# Substitutions in a minibinder against a Lactiplantibacillus Orf3-like protein

The surface covered by this 86-residue minibinder is a stretch of strands and adjoining loops, where exposed methionine, leucine and tyrosine side chains lie among positively charged lysines and an arginine. It belongs to the plasmid pRiA4b Orf3-like domain-containing protein of Lactiplantibacillus. All structures and binding changes described here are computational predictions, not observations.

Target sequence: MDNAAAMELMIKLAEVHPAVYRKLVVPLSIRYDQLHVLIQLAFGWDNSHLYSFQPQGQPRQYVPTLTGMGFDDDELLTTQSYVYPDLLQADIVYTYDFGATWDHLISLNKIITFADLPGIAVPSCITYRGNNVPENASYDEVAGKILPEPEKFDKAALNKRLWLWSRAGEQMVHTENLGLAPISELNEDF

Starting binder: MEKLTLVSAMPLDGEAILEFRTESGQLIGADSDEVDVDKIVSATLLSEPDEDDEDADGDGMVEVEDTDGDTTEVHAFLYDNDDDDN

At the start, binder M10, L12 and I17 gathered around target M10, while binder D13, E19 and D31 formed salt bridges with target K12, K23 and R129, respectively. Each trial was built on and compared with the best design so far, called the reference. Substitutions always refer to the binder.

## Trial 1: Y79Q

With Y79Q in the binder, its predicted affinity for the target rose. The loop tyrosine had rested against target Y21, T127 and Y128. Glutamine kept the hydrogen bond to Y21 and the contact with T127, and added a hydrogen bond to the backbone of Y128. Binder S8 and E19 also gained hydrogen bonds to target K23 and T127, respectively, so the slimmer side chain may have let the surfaces settle together. This design became the reference.

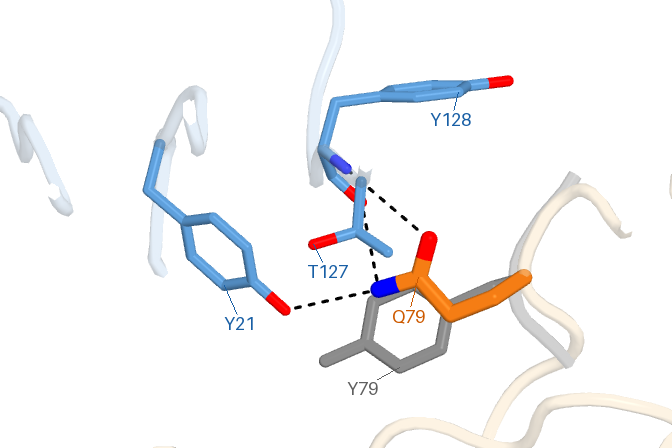
Y79Q beside target Y21, T127 and Y128, with the old side chain gray, the new one orange and target residues blue. Here and below, any dashes link polar atoms that lie close in one sampled model; the text goes by what most predictions agree on, which may be fewer bonds.

## Trial 2: E54Q/N81D/D85N

In the calculations, E54Q/N81D/D85N appeared to boost binding. Binder position 54 traded a salt bridge with target K152 for packing against Y128, and neighboring binder D55 gained a hydrogen bond to target N131. Binder D81 only grazed target K155, while position 85 remained without a lasting contact. These loop substitutions were carried forward together, and none can be credited alone.

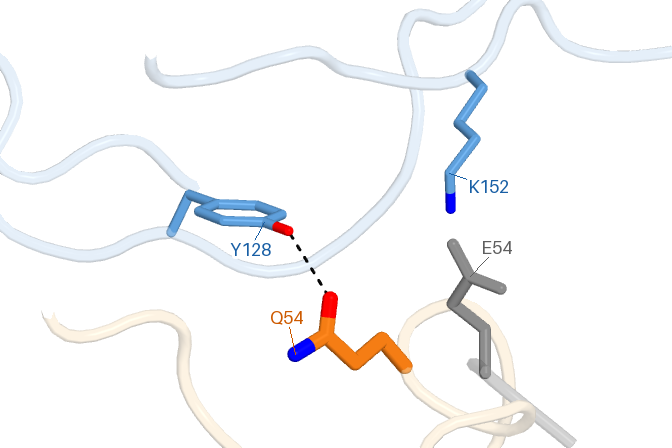
E54Q with target Y128 and K152.

## Trial 3: S8Q/D13F/F77D

Following S8Q/D13F/F77D, the binder was predicted to bind far more weakly. Its loop residue D13 had held target K12 by a salt bridge and the backbone of target E15 by a hydrogen bond. Phenylalanine can supply neither and lay against target Q56, V93 and L105 in a shifted pose. New links from binder Q8 to target N109 and binder D77 to target R129 apparently did not compensate.

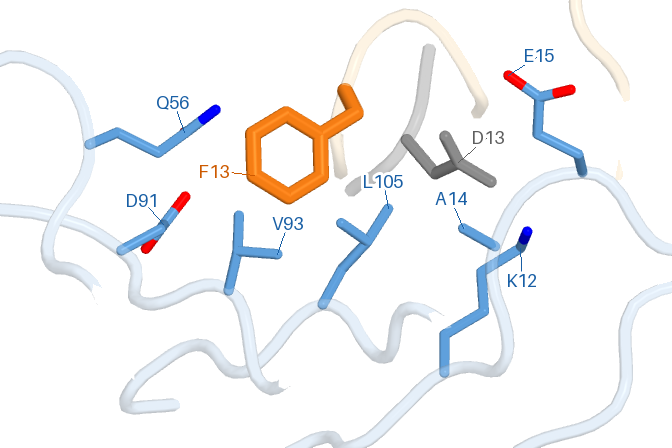
D13F among target K12, E15, Q56, V93 and L105.

## Trial 4: D13G/Q54G

When the binder carried D13G/Q54G, its computed affinity fell. Position 13 lost its salt bridge to target K12, position 54 left target Y128, and binder D55 let go of target N131. Glycine removes a side chain and also loosens a loop, and either effect could have contributed.

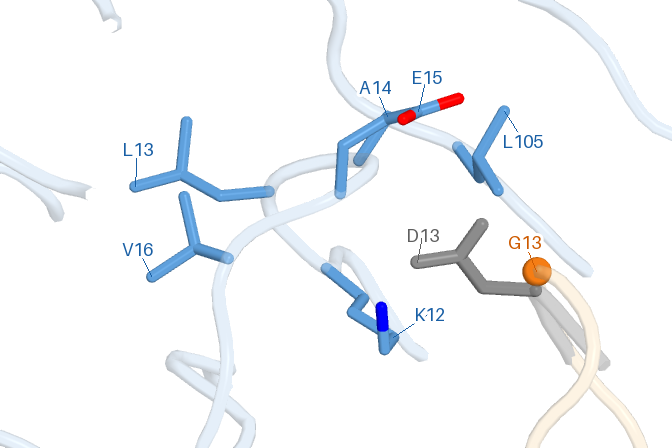
D13G beside target K12, A14, E15 and L105.

## Trial 5: E15D/E19D

As modelled, E15D/E19D appeared to compromise binding. Both acids, on the binder's second strand, kept their salt bridges to target K12 and K23. However, position 15 stopped packing against target H17, though still hydrogen-bonded to it, and position 19 no longer reached target T127. Aspartate is a carbon shorter than glutamate, so reach seems to have mattered as well as charge.

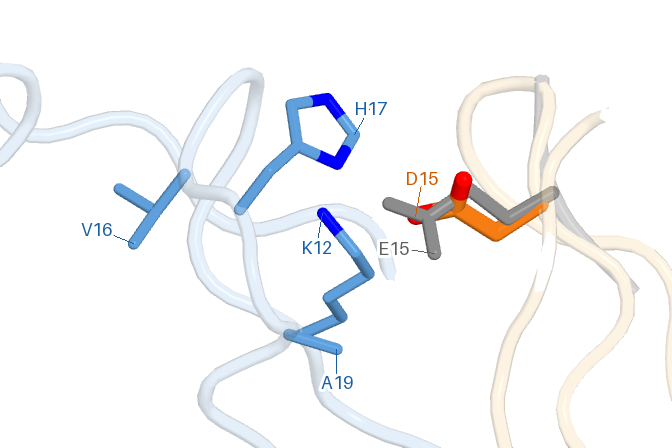
E15D near target K12 and H17.

## Trial 6: E19S

Following E19S, the binder was expected to bind more weakly. Glutamate had paired with target K23 and hydrogen-bonded to target T127, whereas the short, neutral serine found no lasting partner. This single substitution supported the value of a long acid here.

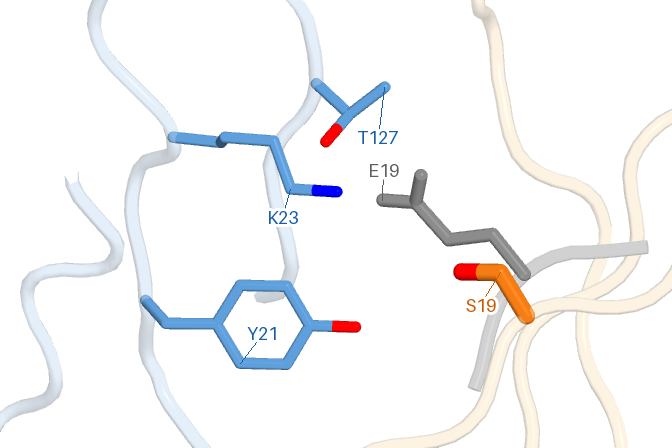
E19S with target Y21, K23 and T127.

## Trial 7: L12Y/D57V/F77E

With L12Y/D57V/F77E, predicted affinity fell steeply. On the binder's first strand, tyrosine touched target K12 instead of S107. Position 57 lost its backbone hydrogen bond to target R129, although binder E77 formed a salt bridge there. The binder moved and its D13 separated from target K12, perhaps displaced by the bulky ring next door, though the cause was not isolated.

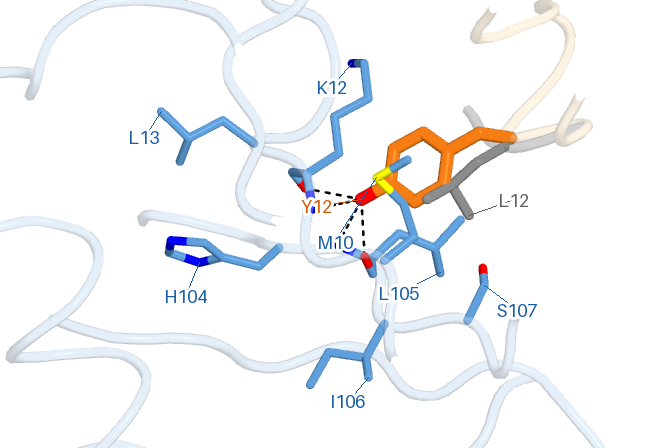
L12Y among target M10, K12, L105 and S107.

## Trial 8: F77S

In the prediction, F77S appeared to be neutral, and the reference stayed. Phenylalanine on the binder's sixth strand had lain against target R129, and serine hydrogen-bonded to that arginine instead. Elsewhere, contacts were both made and broken, and the exchanges may have roughly cancelled.

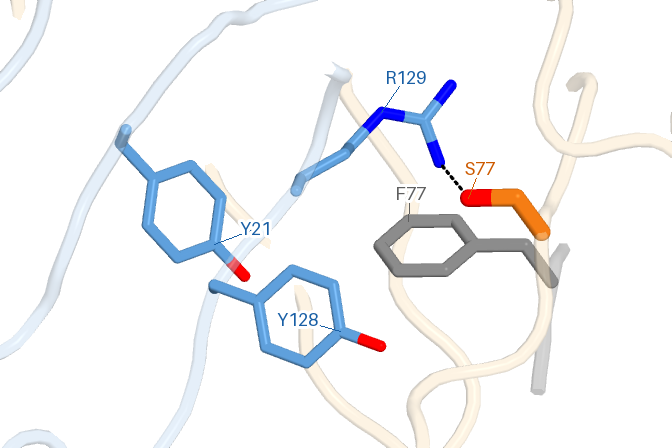
F77S beside target Y21, Y128 and R129.

## Trial 9: E19D/D31E/Q79V

After E19D/D31E/Q79V, modelled binding was far weaker. The original side chains had made salt bridges to target K23 and R129 and hydrogen bonds to target Y21, T127 and Y128. The variant could not be placed reliably on the target, so no new contacts explain the result. Resizing both acids while removing the amide plausibly disturbed this polar network.

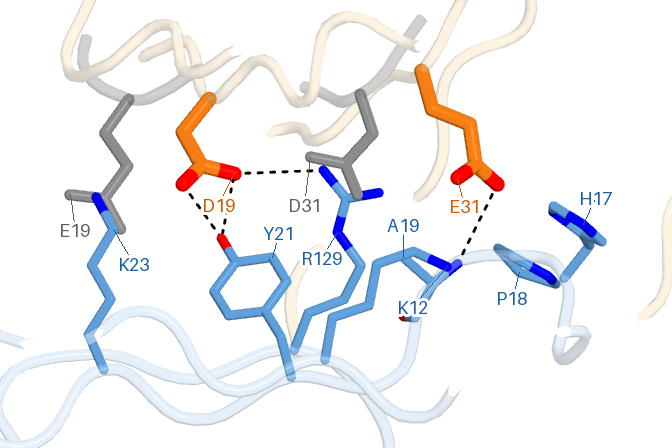
D31E and E19D with target Y21, K23 and R129.

## Trial 10: L12K/G58A

Once the binder carried L12K/G58A, its expected affinity dropped sharply. The new lysine found a salt bridge to target D91 and a hydrogen bond to target S107, but gave up leucine's contact with target M10. It also put a positive charge against target K12, which lost its salt bridge to binder E15. Repulsion is a plausible cause, but alanine at 58, with no stable target contact, might also have strained its loop.

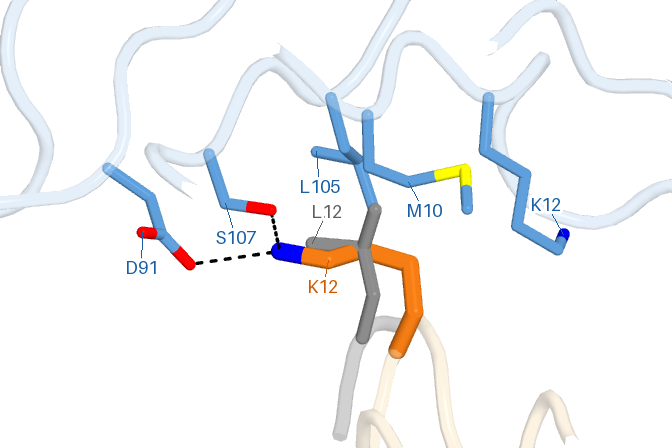
L12K among target M10, K12, D91, L105 and S107.

## Trial 11: D55E/F77I

According to the model, D55E/F77I appeared to weaken binding. The longer acid at loop position 55 lost its hold on target N131. Isoleucine still leaned on target R129, but that arginine lost its packing with binder D31 and its hydrogen bond to the backbone of binder A56. Either substitution could have unsettled this region.

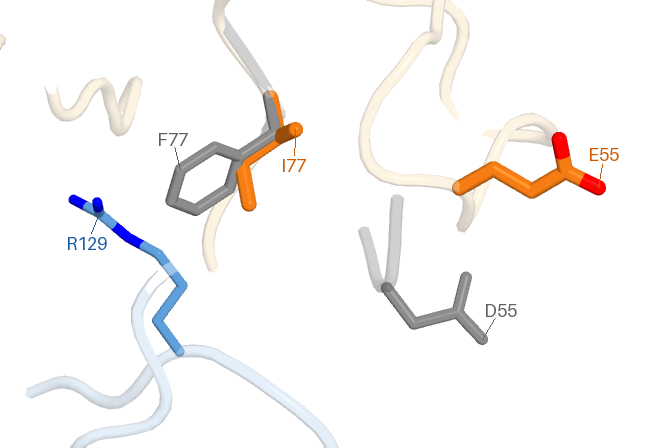
D55E and F77I near target R129, with the old binder laid onto the new pose.

## Trial 12: F77Q

Following F77Q, the binder was predicted to bind more weakly. Glutamine exchanged packing against target R129 for a hydrogen bond to the backbone of target G130, and the binder changed its seating. Since serine had been tolerated, polarity alone seems a less likely explanation than losing hold of the arginine.

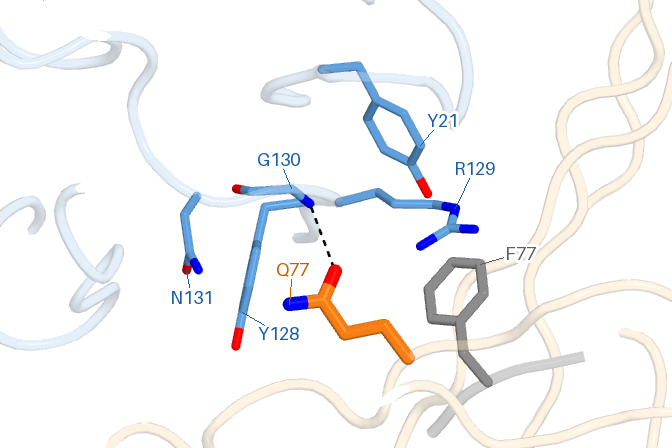
F77Q with target R129, G130 and N131.

## Trial 13: S8D/L12I

With S8D/L12I on the binder's first strand, computed affinity rose. Serine's hydrogen bond to target K23 became a salt bridge, and the aspartate also hydrogen-bonded to target N109, despite the like charge of nearby target E8. Isoleucine kept leucine's contacts with target M10, L105 and S107 and added K12. Better charge pairing, closer nonpolar packing or both may have helped. The pair entered the new reference.

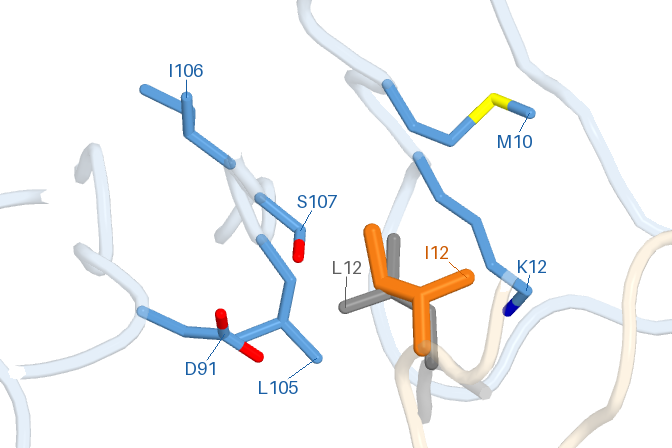
L12I among target M10, K12, L105 and S107.

## Trial 14: E15M

In the calculations, E15M appeared to make little difference, and it was not kept. Glutamate had formed a salt bridge with target K12 and a hydrogen bond with target H17, while methionine merely brushed them. Those bonds may have offered little net gain, perhaps because binder D13 already paired with the same lysine.

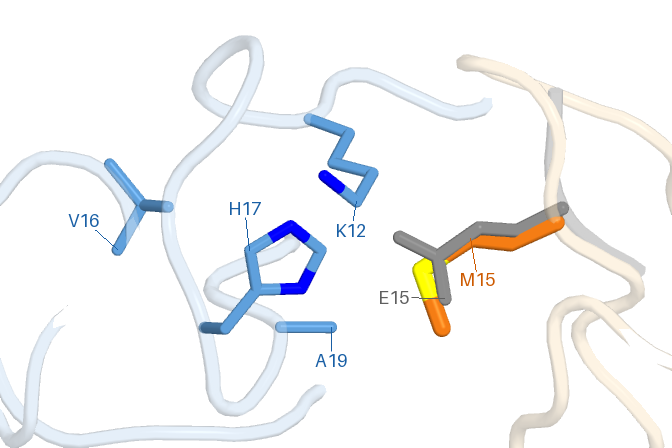
E15M near target K12, H17 and A19.

## Trial 15: F77G

After F77G, the modelled binder held the target more weakly. Without a side chain, position 77 scarcely reached target R129. This fitted the serine and glutamine results, in which only the variant still engaging the arginine held level. Glycine may also have destabilized the strand.

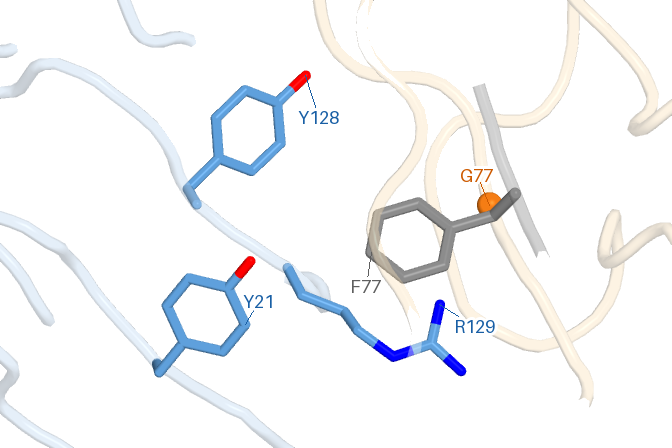
F77G beside target Y21, Y128 and R129.

## Trial 16: M10A

When the binder carried M10A, its predicted affinity held steady, and the reference was unchanged. Methionine on the first strand had packed against target M10 and N109, which alanine only skimmed. Either that packing contributed little, or a new hydrogen bond from binder D31 to the backbone of target A19 offset the loss.

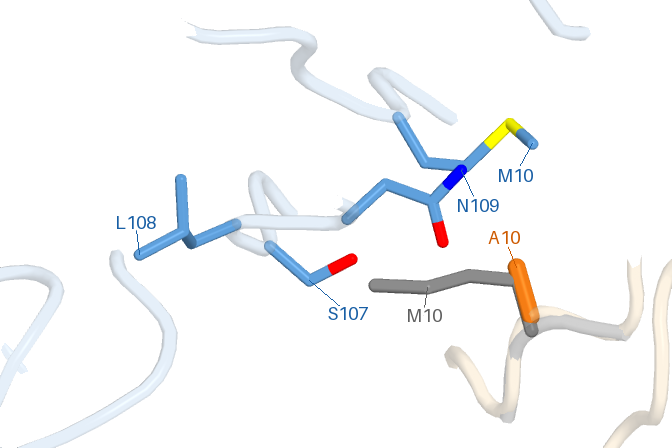
M10A with target M10, S107 and N109.

## Trial 17: Q54D

As modelled, Q54D appeared to be neutral, so glutamine stayed. In the reference it rested against target Y128 and hydrogen-bonded to it, whereas aspartate made no persistent contact. The contacts do not explain why this loss cost so little.

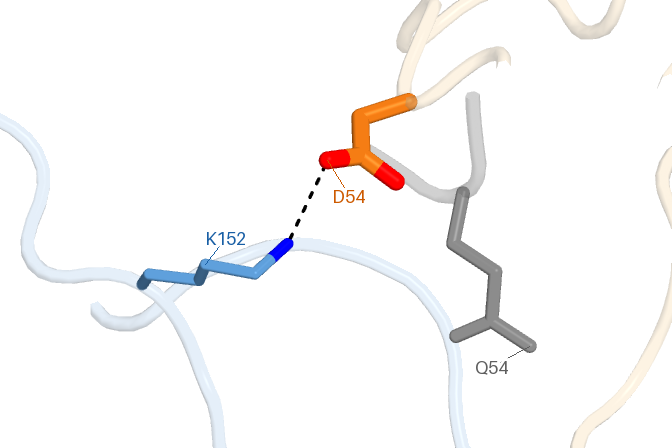
Q54D and target K152, with the old binder laid onto the new pose.

## Trial 18: I12Q/Q79L

Following I12Q/Q79L, the binder was predicted to bind far more weakly. Glutamine at 12 hydrogen-bonded to target S107 and the backbones of target M10 and L105, but binder D13 lost its salt bridge to target K12. Leucine at 79 gave up the hydrogen bond to target Y128 and the packing against T127. A polar group in a largely nonpolar patch and a nonpolar group at a polar site could each have been costly.

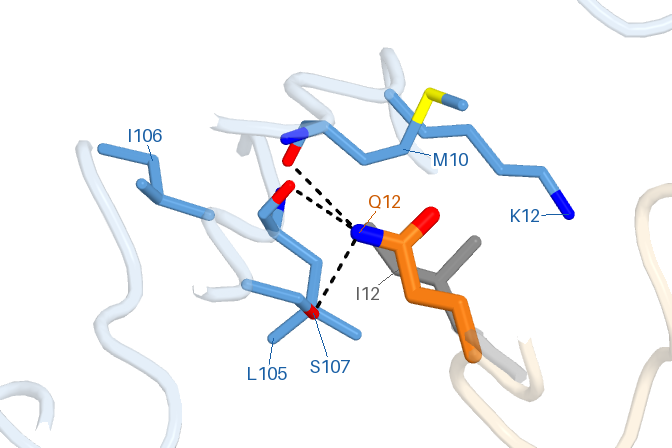
I12Q among target M10, K12, L105 and S107.

## The final design

The best design came from trial 13 and carried S8D/L12I/E54Q/Y79Q/N81D/D85N. Its predicted binding was far better than that of the starting binder, and its interface was modelled with confidence.

Final binder: MEKLTLVDAMPIDGEAILEFRTESGQLIGADSDEVDVDKIVSATLLSEPDEDDQDADGDGMVEVEDTDGDTTEVHAFLQDDDDDNN

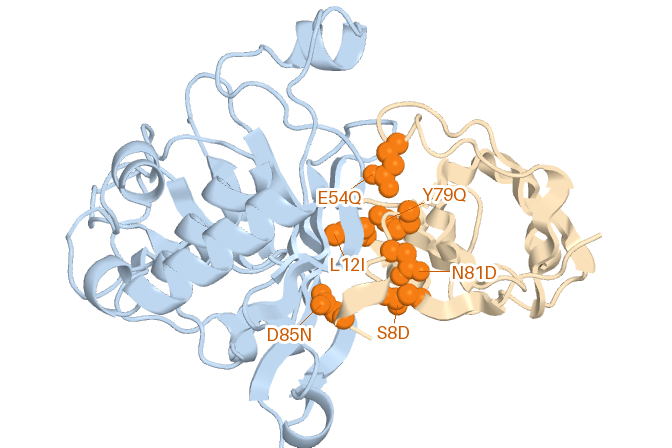
The final complex, with the target pale blue, the binder pale orange and side chains that differ from the start as orange spheres.

## What this target wants from a binder

The predictions favored acids facing the target's basic residues: binder D13 at target K12, binder D8 and E19 at target K23, and binder D31 at target R129. Only E19 was tested alone, and its length also let it reach target T127.

At binder position 12, they favored a branched nonpolar side chain against target M10 and L105, with isoleucine in the best design. Binder I17 covered target M10 and Y21 but was never varied. At 79, glutamine was preferred to tyrosine, probably for its fit beside target T127 and Y128. Position 77 did best with phenylalanine or serine engaging target R129. Binder positions 10, 15 and 54 each tolerated a substitution that removed contacts.

The predictions argued against serine at 19 and glycine or glutamine at 77. With less certainty, because substitutions came in groups, they also disfavored removing the acid at 13, placing an aromatic, charged or polar residue at 12, or placing an aliphatic one at 79. Several of the poorest variants gained salt bridges or hydrogen bonds, so a new contact should be weighed against what it displaces.